The target is a diguanylate cyclase (GGDEF)-like protein from Simplicispira metamorpha.

Target sequence: MLFCDVDRFKSINDTYGHAAGDEALRALANRIRACVGSNDVCARMGGDELLVILGGIHAVEDARQIEEKIRQAAERPIPVGHAEVNTSLSIGVALVEQGEEFDQVMARADTAMYEAKKNGRNMLVLVE

Starting binder: SSREYSRAIAKILFRFSQKIREKGIPAGPAFFDDKEDLMRFADRYAKVDPELADQLKEVLRNQ

Predicted structure:
């Protein structure tokens, strides 16, 4: 499970307006969808938060390759009208254990995402 | 709040993904920013878990 926060999203809205912020978020979501496969689920968690559930992941190494692909795709400039928006994702990663409930996994992923934000943003933190 | 709404949806989607994975059925990638996309997802996978599908639709209607 990946829990993603769009870095400095309020600043995007303040600078370019809420319509541009929504367009940027939609573009980020499309980039994430391009990085994931047919067994994966993507959902918007709130205004600037995204959830990705990777269904085919069996090892930490496989998760890291996909997560880094997502991070790199997000830091590419986003065309919005005649401007380019520059942002990134702070990504918290938790591997789902069998029988683990959503709230347990989310708490671990949320903690990891907070560490990514605290340590400079535009990074992923994985908690096993 | 909108955060609580989104978390409720994510929780239901998490449970759906676990059941779909257990059955070996591809879920297909989707970004759920649209009620209609989530309604279509619930209908598509209702046979996997009709109760989860109904829960998702109820959450969508309450917002």
């Amino acid at each position: 499970m990946l829990f993603c926060d769009v870095d400095r999203f309020k600043s995007i809205n303040d600078t370019y307006g809420h319509a541009a912020g929504d367009e940027a978020l939609r573009a980020l979501a499309n980039r994430i969808r391009a990085c994931v496969g047919s067994n994966d689920v993507c959902a918007r968690m709130g205004g600037d938060e995204l959830l990705v559930i990777l269904g085919g992941i069996h090892a930490v190494e496989d998760a890291r390759q996909i997560e880094e692909k997502i991070r790199q795709a997000a830091e590419r400039p986003i065309p919005v009208g005649h401007a380019e928006v520059n942002t990134s994702l702070s990504i918290g990663v938790a591997l789902v254990e069998q029988g683990e409930e959503f709230d347990q996994v989310m708490a671990r992923a949320d903690t990891a995402m907070y560490e990514a934000k605290k340590n400079g943003r535009n990074m992923l933190v994985l908690v096993e | 709040s909108s955060r609580e709404y989104s978390r409720a949806i994510a929780k239901i989607l998490f449970r759906f993904s676990q059941k779909i994975r257990e059955k070996g059925i591809p879920a297909g990638p989707a970004f759920f920013d649209d009620k209609e996309d989530l309604m279509r997802f619930a209908d598509r996978y209702a046979k996997v878990d009709p109760e989860l599908a109904d829960q998702l639709k109820e959450v969508l209607r309450n917002q």

Every structure and every effect on binding described here is a computed prediction, not a measurement.

## Mutant 1

What happens when the binder takes R21Q in its first helix and F32L in its loop?

Result: Predicted affinity rises, and this mutant becomes the running best. Gln21 still touches target Gly55 but lacks the arginine's hydrogen bond to its backbone. Leu32 gives up side-chain contact with target Val41 and Cys42, keeps Ala43, and adds a backbone hydrogen bond with Arg44 to the one with Cys42. The smaller residue may let the loop pair more closely with the target's strand, though neither edit is tested alone.

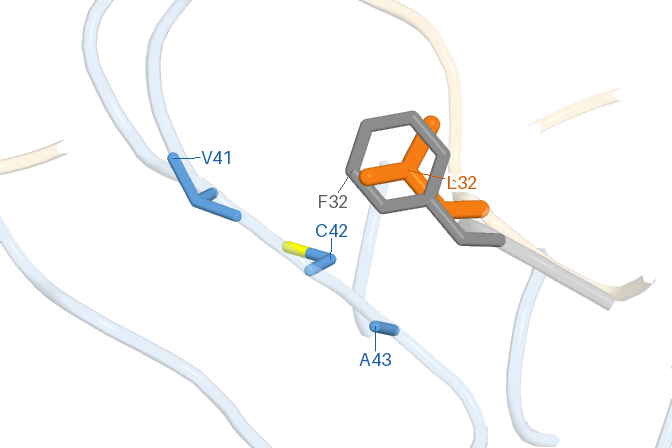
F32L beside target Val41, Cys42 and Ala43, with the old side chain gray, the new one orange and target residues blue. Throughout, dashed lines are the polar contacts of just the one model drawn; some don't hold up in repeat predictions, and the text doesn't count them.

## Mutant 2

What do tyrosines do in helix and loop, through L13Y and F31Y?

Result: The mutant is predicted to bind far more weakly, and no reliable complex emerges. In the running best, binder Leu13 rests against target Leu51, while Phe31 nestles among Ala29, Ile32, Cys42, Ala43, Arg44 and Leu50. Either largely nonpolar site might reject added bulk and a hydroxyl.

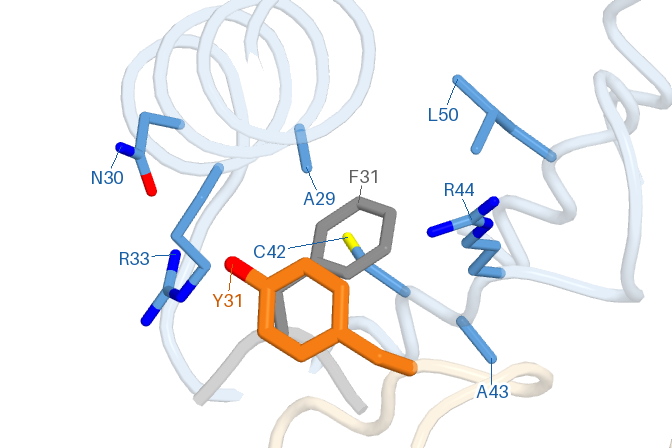
F31Y laid onto the earlier pose, amid target Ala29, Arg44, Leu50 and their neighbors.

## Mutant 3

How does A30G in the loop fare alongside L38F in the second helix?

Result: The pair is computed to be favorable and is carried forward. Binder position 30 only grazes target Arg33 and Cys42, before and after. Leu38 had no lasting contact, whereas Phe38 reaches target Ala43. That added nonpolar contact is a plausible cause, although glycine's flexibility may contribute.

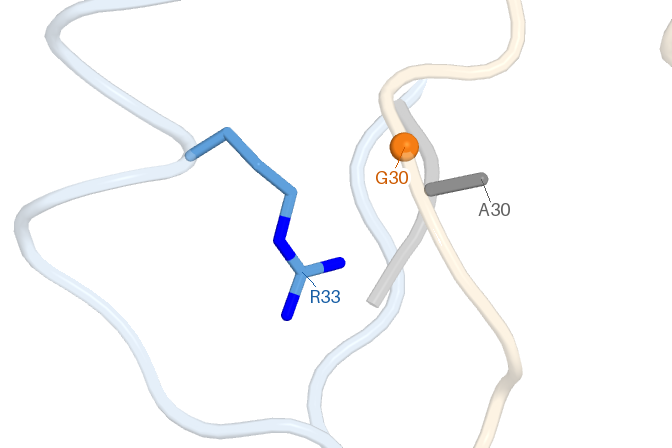
A30G near target Arg33.

## Mutant 4

Suppose the first helix loses one charge and gains another, with K11L and L13E?

Result: Predicted affinity falls steeply, and the binder has no dependable placement. Its Lys11 lay against target Phe102, and Leu13 skimmed Val41, Ala43, Met45, Leu51 and Ile53. Burying a carboxylate against so oily a patch is probably costly, but losing the lysine may also matter.

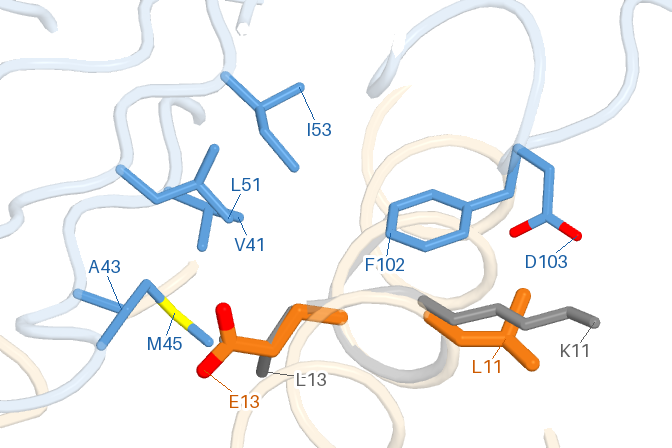
L13E and K11L with target Val41, Met45, Leu51, Phe102, Asp103 and nearby residues.

## Mutant 5

What follows from R7Q and K11A in the first helix, with G28K in the loop?

Result: Predicted affinity is about level, so the running best stands. Binder Arg7 touched target Phe3 and Met106 and formed salt bridges with Glu49 and Asp110; Gln7 merely brushes Phe102. Ala11 keeps the lysine's contact with Phe102. Lys28 leans on target Ser38, while binder Ala27 loses its backbone bond there. The contacts do not explain why these losses cost so little.

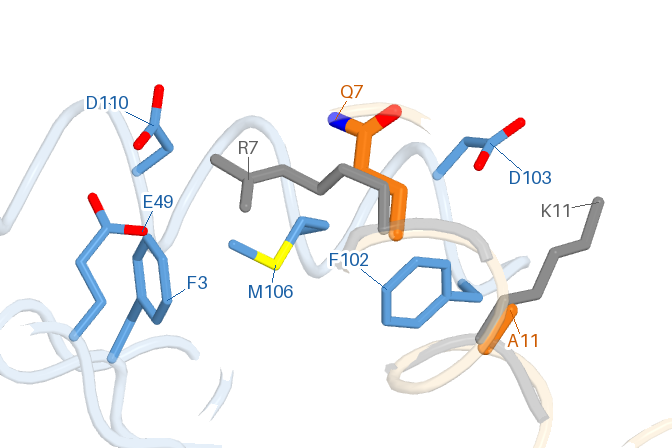
R7Q and K11A with target Phe3, Glu49, Phe102, Asp103, Met106 and Asp110.

## Mutant 6

What about glycine in the first helix and proline in the loop, S6G and A27P?

Result: The mutant is predicted to bind about as tightly as the running best and is not kept. Gly6 loses the serine's hydrogen bond to the target Met45 backbone and most of its contact there. Pro27 touches target Ser38 but loses alanine's backbone bond to it, as fits a residue with no amide hydrogen. The edits could be individually neutral or could cancel.

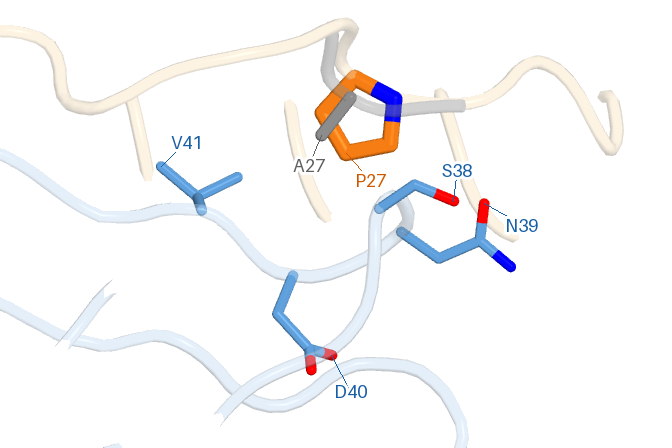
A27P beside target Ser38, Asn39, Asp40 and Val41.

## Mutant 7

How does the loop respond to G30A and L32Y?

Result: These edits are computed to be unfavorable. Binder Ala30 remains at the fringe of target Arg33 and Cys42. Tyr32 retains leucine's backbone bonds with Cys42 and Arg44 and its contact with Ala43, and binder Asp33 gains contact with Arg44. Nothing evident is lost, so the contacts leave the decline unexplained.

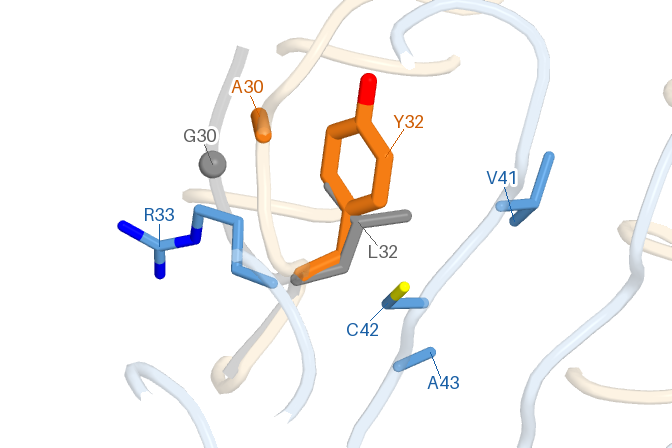
L32Y and G30A with target Arg33, Val41, Cys42 and Ala43.

## Mutant 8

Can the loop's aromatic ring move along one position, through F31A and L32F?

Result: Predicted affinity falls, and the binder shifts on the target. Ala31 makes backbone bonds with target Asp40 and Cys42, while Phe32 meets Ile32, Arg33, Val36, Asp40 and Cys42. The loop seems to slide so that the new ring partly replaces the old. Binder Ala27 loses its backbone bond with Ser38, and Ile9 and Gln21 lose their contacts with Met45 and Gly55.

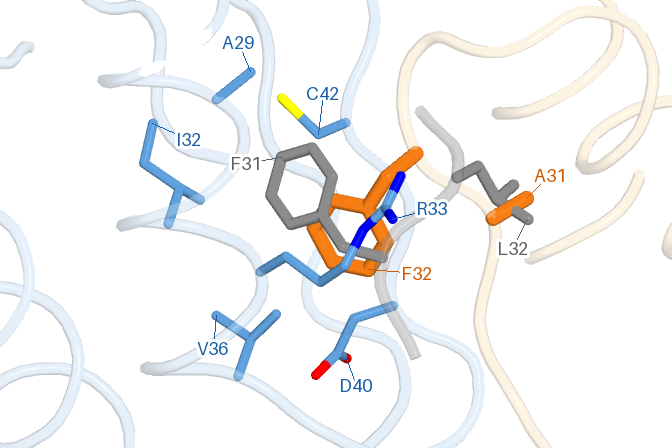
F31A and L32F near target Ala29, Ile32, Arg33 and Cys42, with the old binder laid onto the new pose.

## Mutant 9

What comes of R7Y in the first helix, joined by P29D and G30D in the loop?

Result: The mutant is predicted to bind more tightly and becomes the running best. Tyr7 trades the arginine's salt bridges for contact with target Phe102, Asp103 and Met106, plus a hydrogen bond to Asp103. A ring tipped with a hydroxyl seems suited to this mixed surface. Both aspartates lie lightly against target Arg33, where negative charge may help, and binder Gly28 gains a backbone bond to that arginine. The credit cannot be divided.

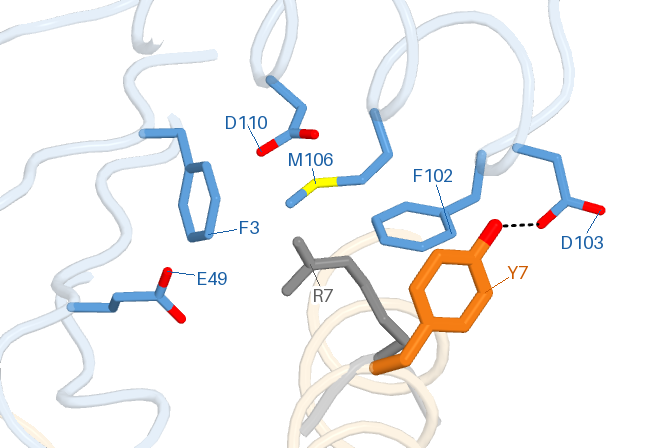
R7Y among target Phe3, Glu49, Phe102, Asp103, Met106 and Asp110.

## Mutant 10

How do three polar replacements, S6Q, F14R and L32Q, affect the binder?

Result: Predicted affinity drops sharply, with no trustworthy complex. In the running best, Ser6 hydrogen-bonds to target Met45, Phe14 sits against Val96, Phe102 and Val105, and Leu32 covers Ala43. Arginine in the hydrophobic site of Phe14 is a likely culprit, though either glutamine could add to the damage.

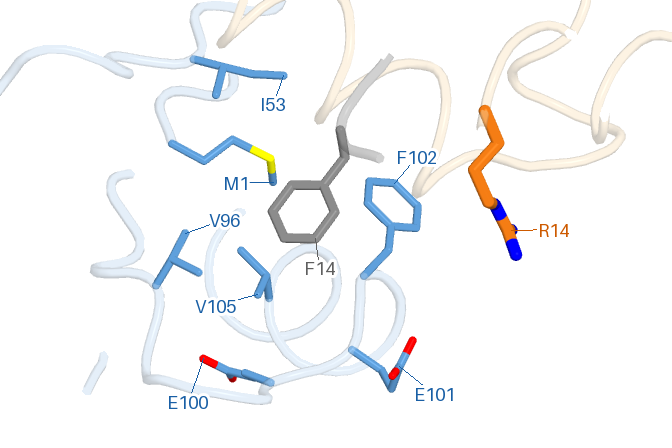
F14R laid onto the earlier pose, with target Met1, Ile53, Val96, Phe102, Val105 and their neighbors.

## Mutant 11

What does S6G do on its own?

Result: This single edit is computed to be favorable and is kept. Gly6 again forfeits the hydrogen bond and scarcely reaches target Met45, and binder Ile9 loses contact with that methionine too. The contacts do not account for the gain; perhaps the helix settles better without a side chain here. The tie in mutant 6 could reflect a cost of Pro27 or the different background.

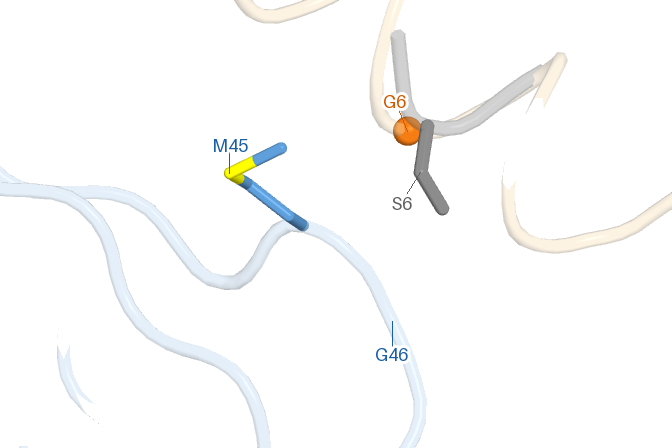
S6G beside target Met45 and Gly46.

## Mutant 12

What if G6A in the helix accompanies D29P and D30A, which restore the starting loop residues?

Result: The mutant is predicted to bind much more weakly. Binder Ala6 and Ile9 gain contact with target Met45, and the Pro29 backbone bonds to Arg33, but binder Lys11 loses its salt bridge with Asp103. Removing the negative charges near Arg33 may hurt, as may a methyl group at position 6. Added contacts evidently need not raise predicted affinity.

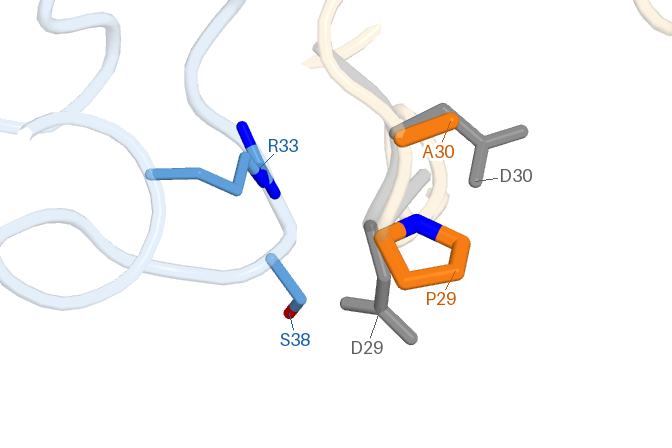
D30A and D29P near target Arg33 and Ser38.

## Mutant 13

Where do L32A in the loop and F38Q in the second helix lead?

Result: Together they are computed to be strongly unfavorable. Binder Leu32 and Phe38 both covered target Ala43, and neither replacement does. Ala32 keeps the backbone bond with Cys42, but the one with Arg44 goes, along with that arginine's contacts to binder Phe31 and Asp33. The larger nonpolar side chains probably help hold the loop against the strand.

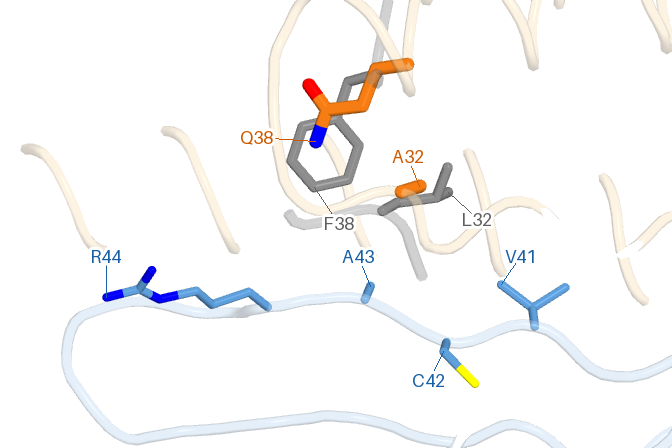
L32A and F38Q with target Val41, Cys42, Ala43 and Arg44.

## Mutant 14

What is the effect of L13V in the first helix with K47P in the second?

Result: Predicted affinity rises, and both edits join the running best. Leu13 skirted target Val41, Ala43 and Ile53, while Val13 brushes only Val41. Binder position 47 makes no sustained target contact as either residue. Binder Phe14 now also reaches Met1 and Ile53, suggesting that valine leaves room for the helix to seat, though an indirect effect of proline is possible.

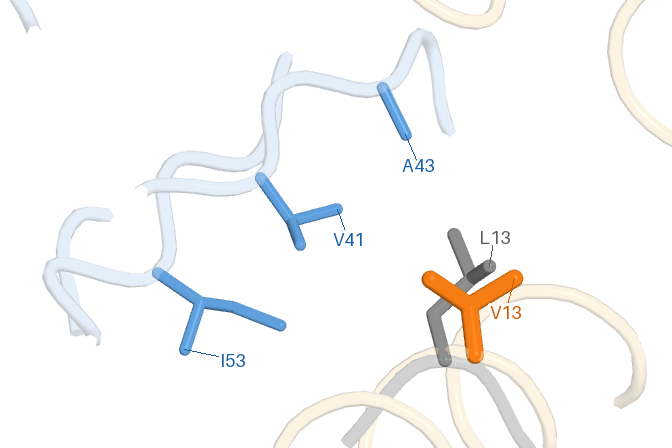
L13V near target Val41, Ala43 and Ile53.

## Mutant 15

How do the loop edits I25L and A27F fare with F38N in the second helix?

Result: Predicted affinity falls a long way. Binder position 25 stays marginal to target Asn39. Phe27 keeps the backbone bond with Ser38 and extends its reach to Asp40 and Val41. Asn38, however, lets go of Ala43, and binder Phe31 loses target Ile32. As in mutant 13, a polar residue at 38 accompanies a large decline, which hints that the ring matters.

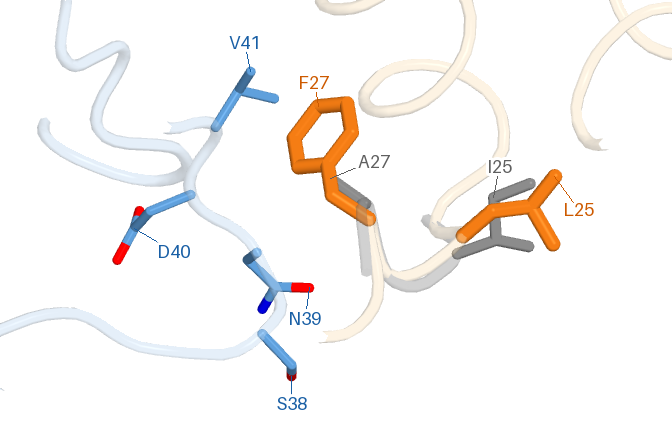
A27F and I25L beside target Ser38, Asn39, Asp40 and Val41.

## Mutant 16

What do neighboring loop tyrosines, G28Y and D29Y, bring?

Result: The mutant is predicted to bind more weakly. Tyr29 takes over the backbone bonds that Gly28 made with target Arg33 and Ser38, and touches Asn39, Asp40 and Val41, while Tyr28 rests on Ser38. Binder Ala27 loses its bond with Ser38, Phe14 loses Val105, and Ser17 loses Ile53. The rearranged loop may disturb the helix.

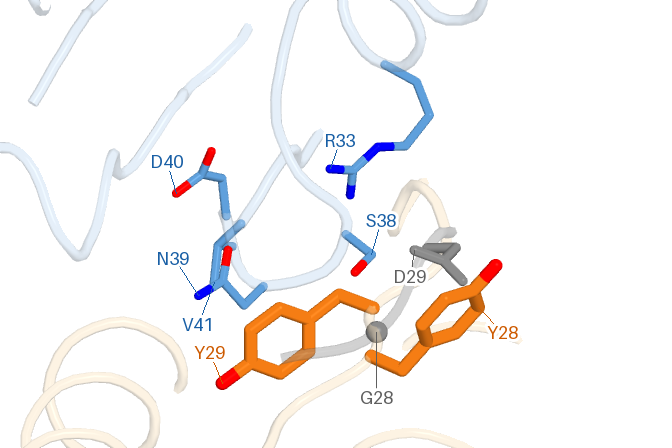
D29Y and G28Y with target Arg33, Ser38, Asn39, Asp40 and Val41.

## The overall best

Mutant 14 is the best design, predicted to bind far more tightly than the start. It carries S6G, R7Y, L13V, R21Q, P29D, A30D, F32L, L38F and K47P.

Final binder: SSREYGYAIAKIVFRFSQKIQEKGIPAGDDFLDDKEDFMRFADRYAPVDPELADQLKEVLRNQ

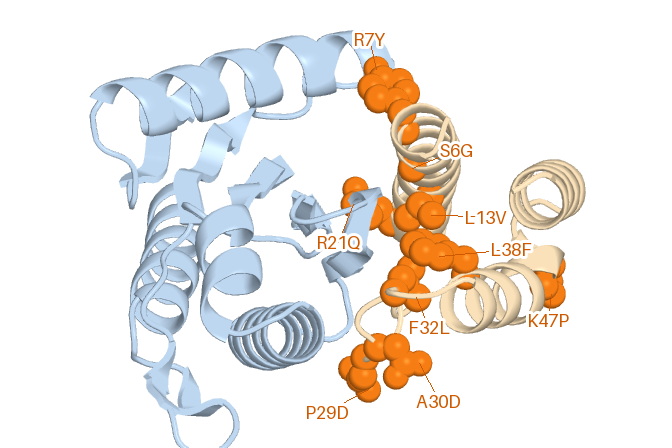
The final complex, with the target pale blue, the binder pale orange and side chains that differ from the start as orange spheres.

## What this target wants

In the binder's first helix, the predictions favor Phe14 against the hydrophobic patch of target Met1, Ile53, Val96, Phe102 and Val105, with Tyr7 and Ala10 by Met45 and Phe102. Glycine is preferred to serine at 6, and a modest nonpolar residue appears to suit 13. Binder Arg3, Lys11 and Arg15 form salt bridges with target Glu49, Asp103 and Glu101.

In the loop, they favor Ala27 and Gly28 making backbone bonds with target Ser38, acidic residues at 29 and 30 near Arg33, and Phe31 in the pocket by Ala29, Ile32 and Leu50. Binder Leu32 pairs its backbone with Cys42 and Arg44 and shares Ala43 with Phe38, while Asp33 offers a charge to Arg44.

The predictions disfavor designs with charge at 13 or 14, polar residues at 38, replacements for Phe31 or Leu32, or added aromatic bulk at 13 or 27 to 29. Only S6G is tested alone, so the other preferences are inferred from combined edits.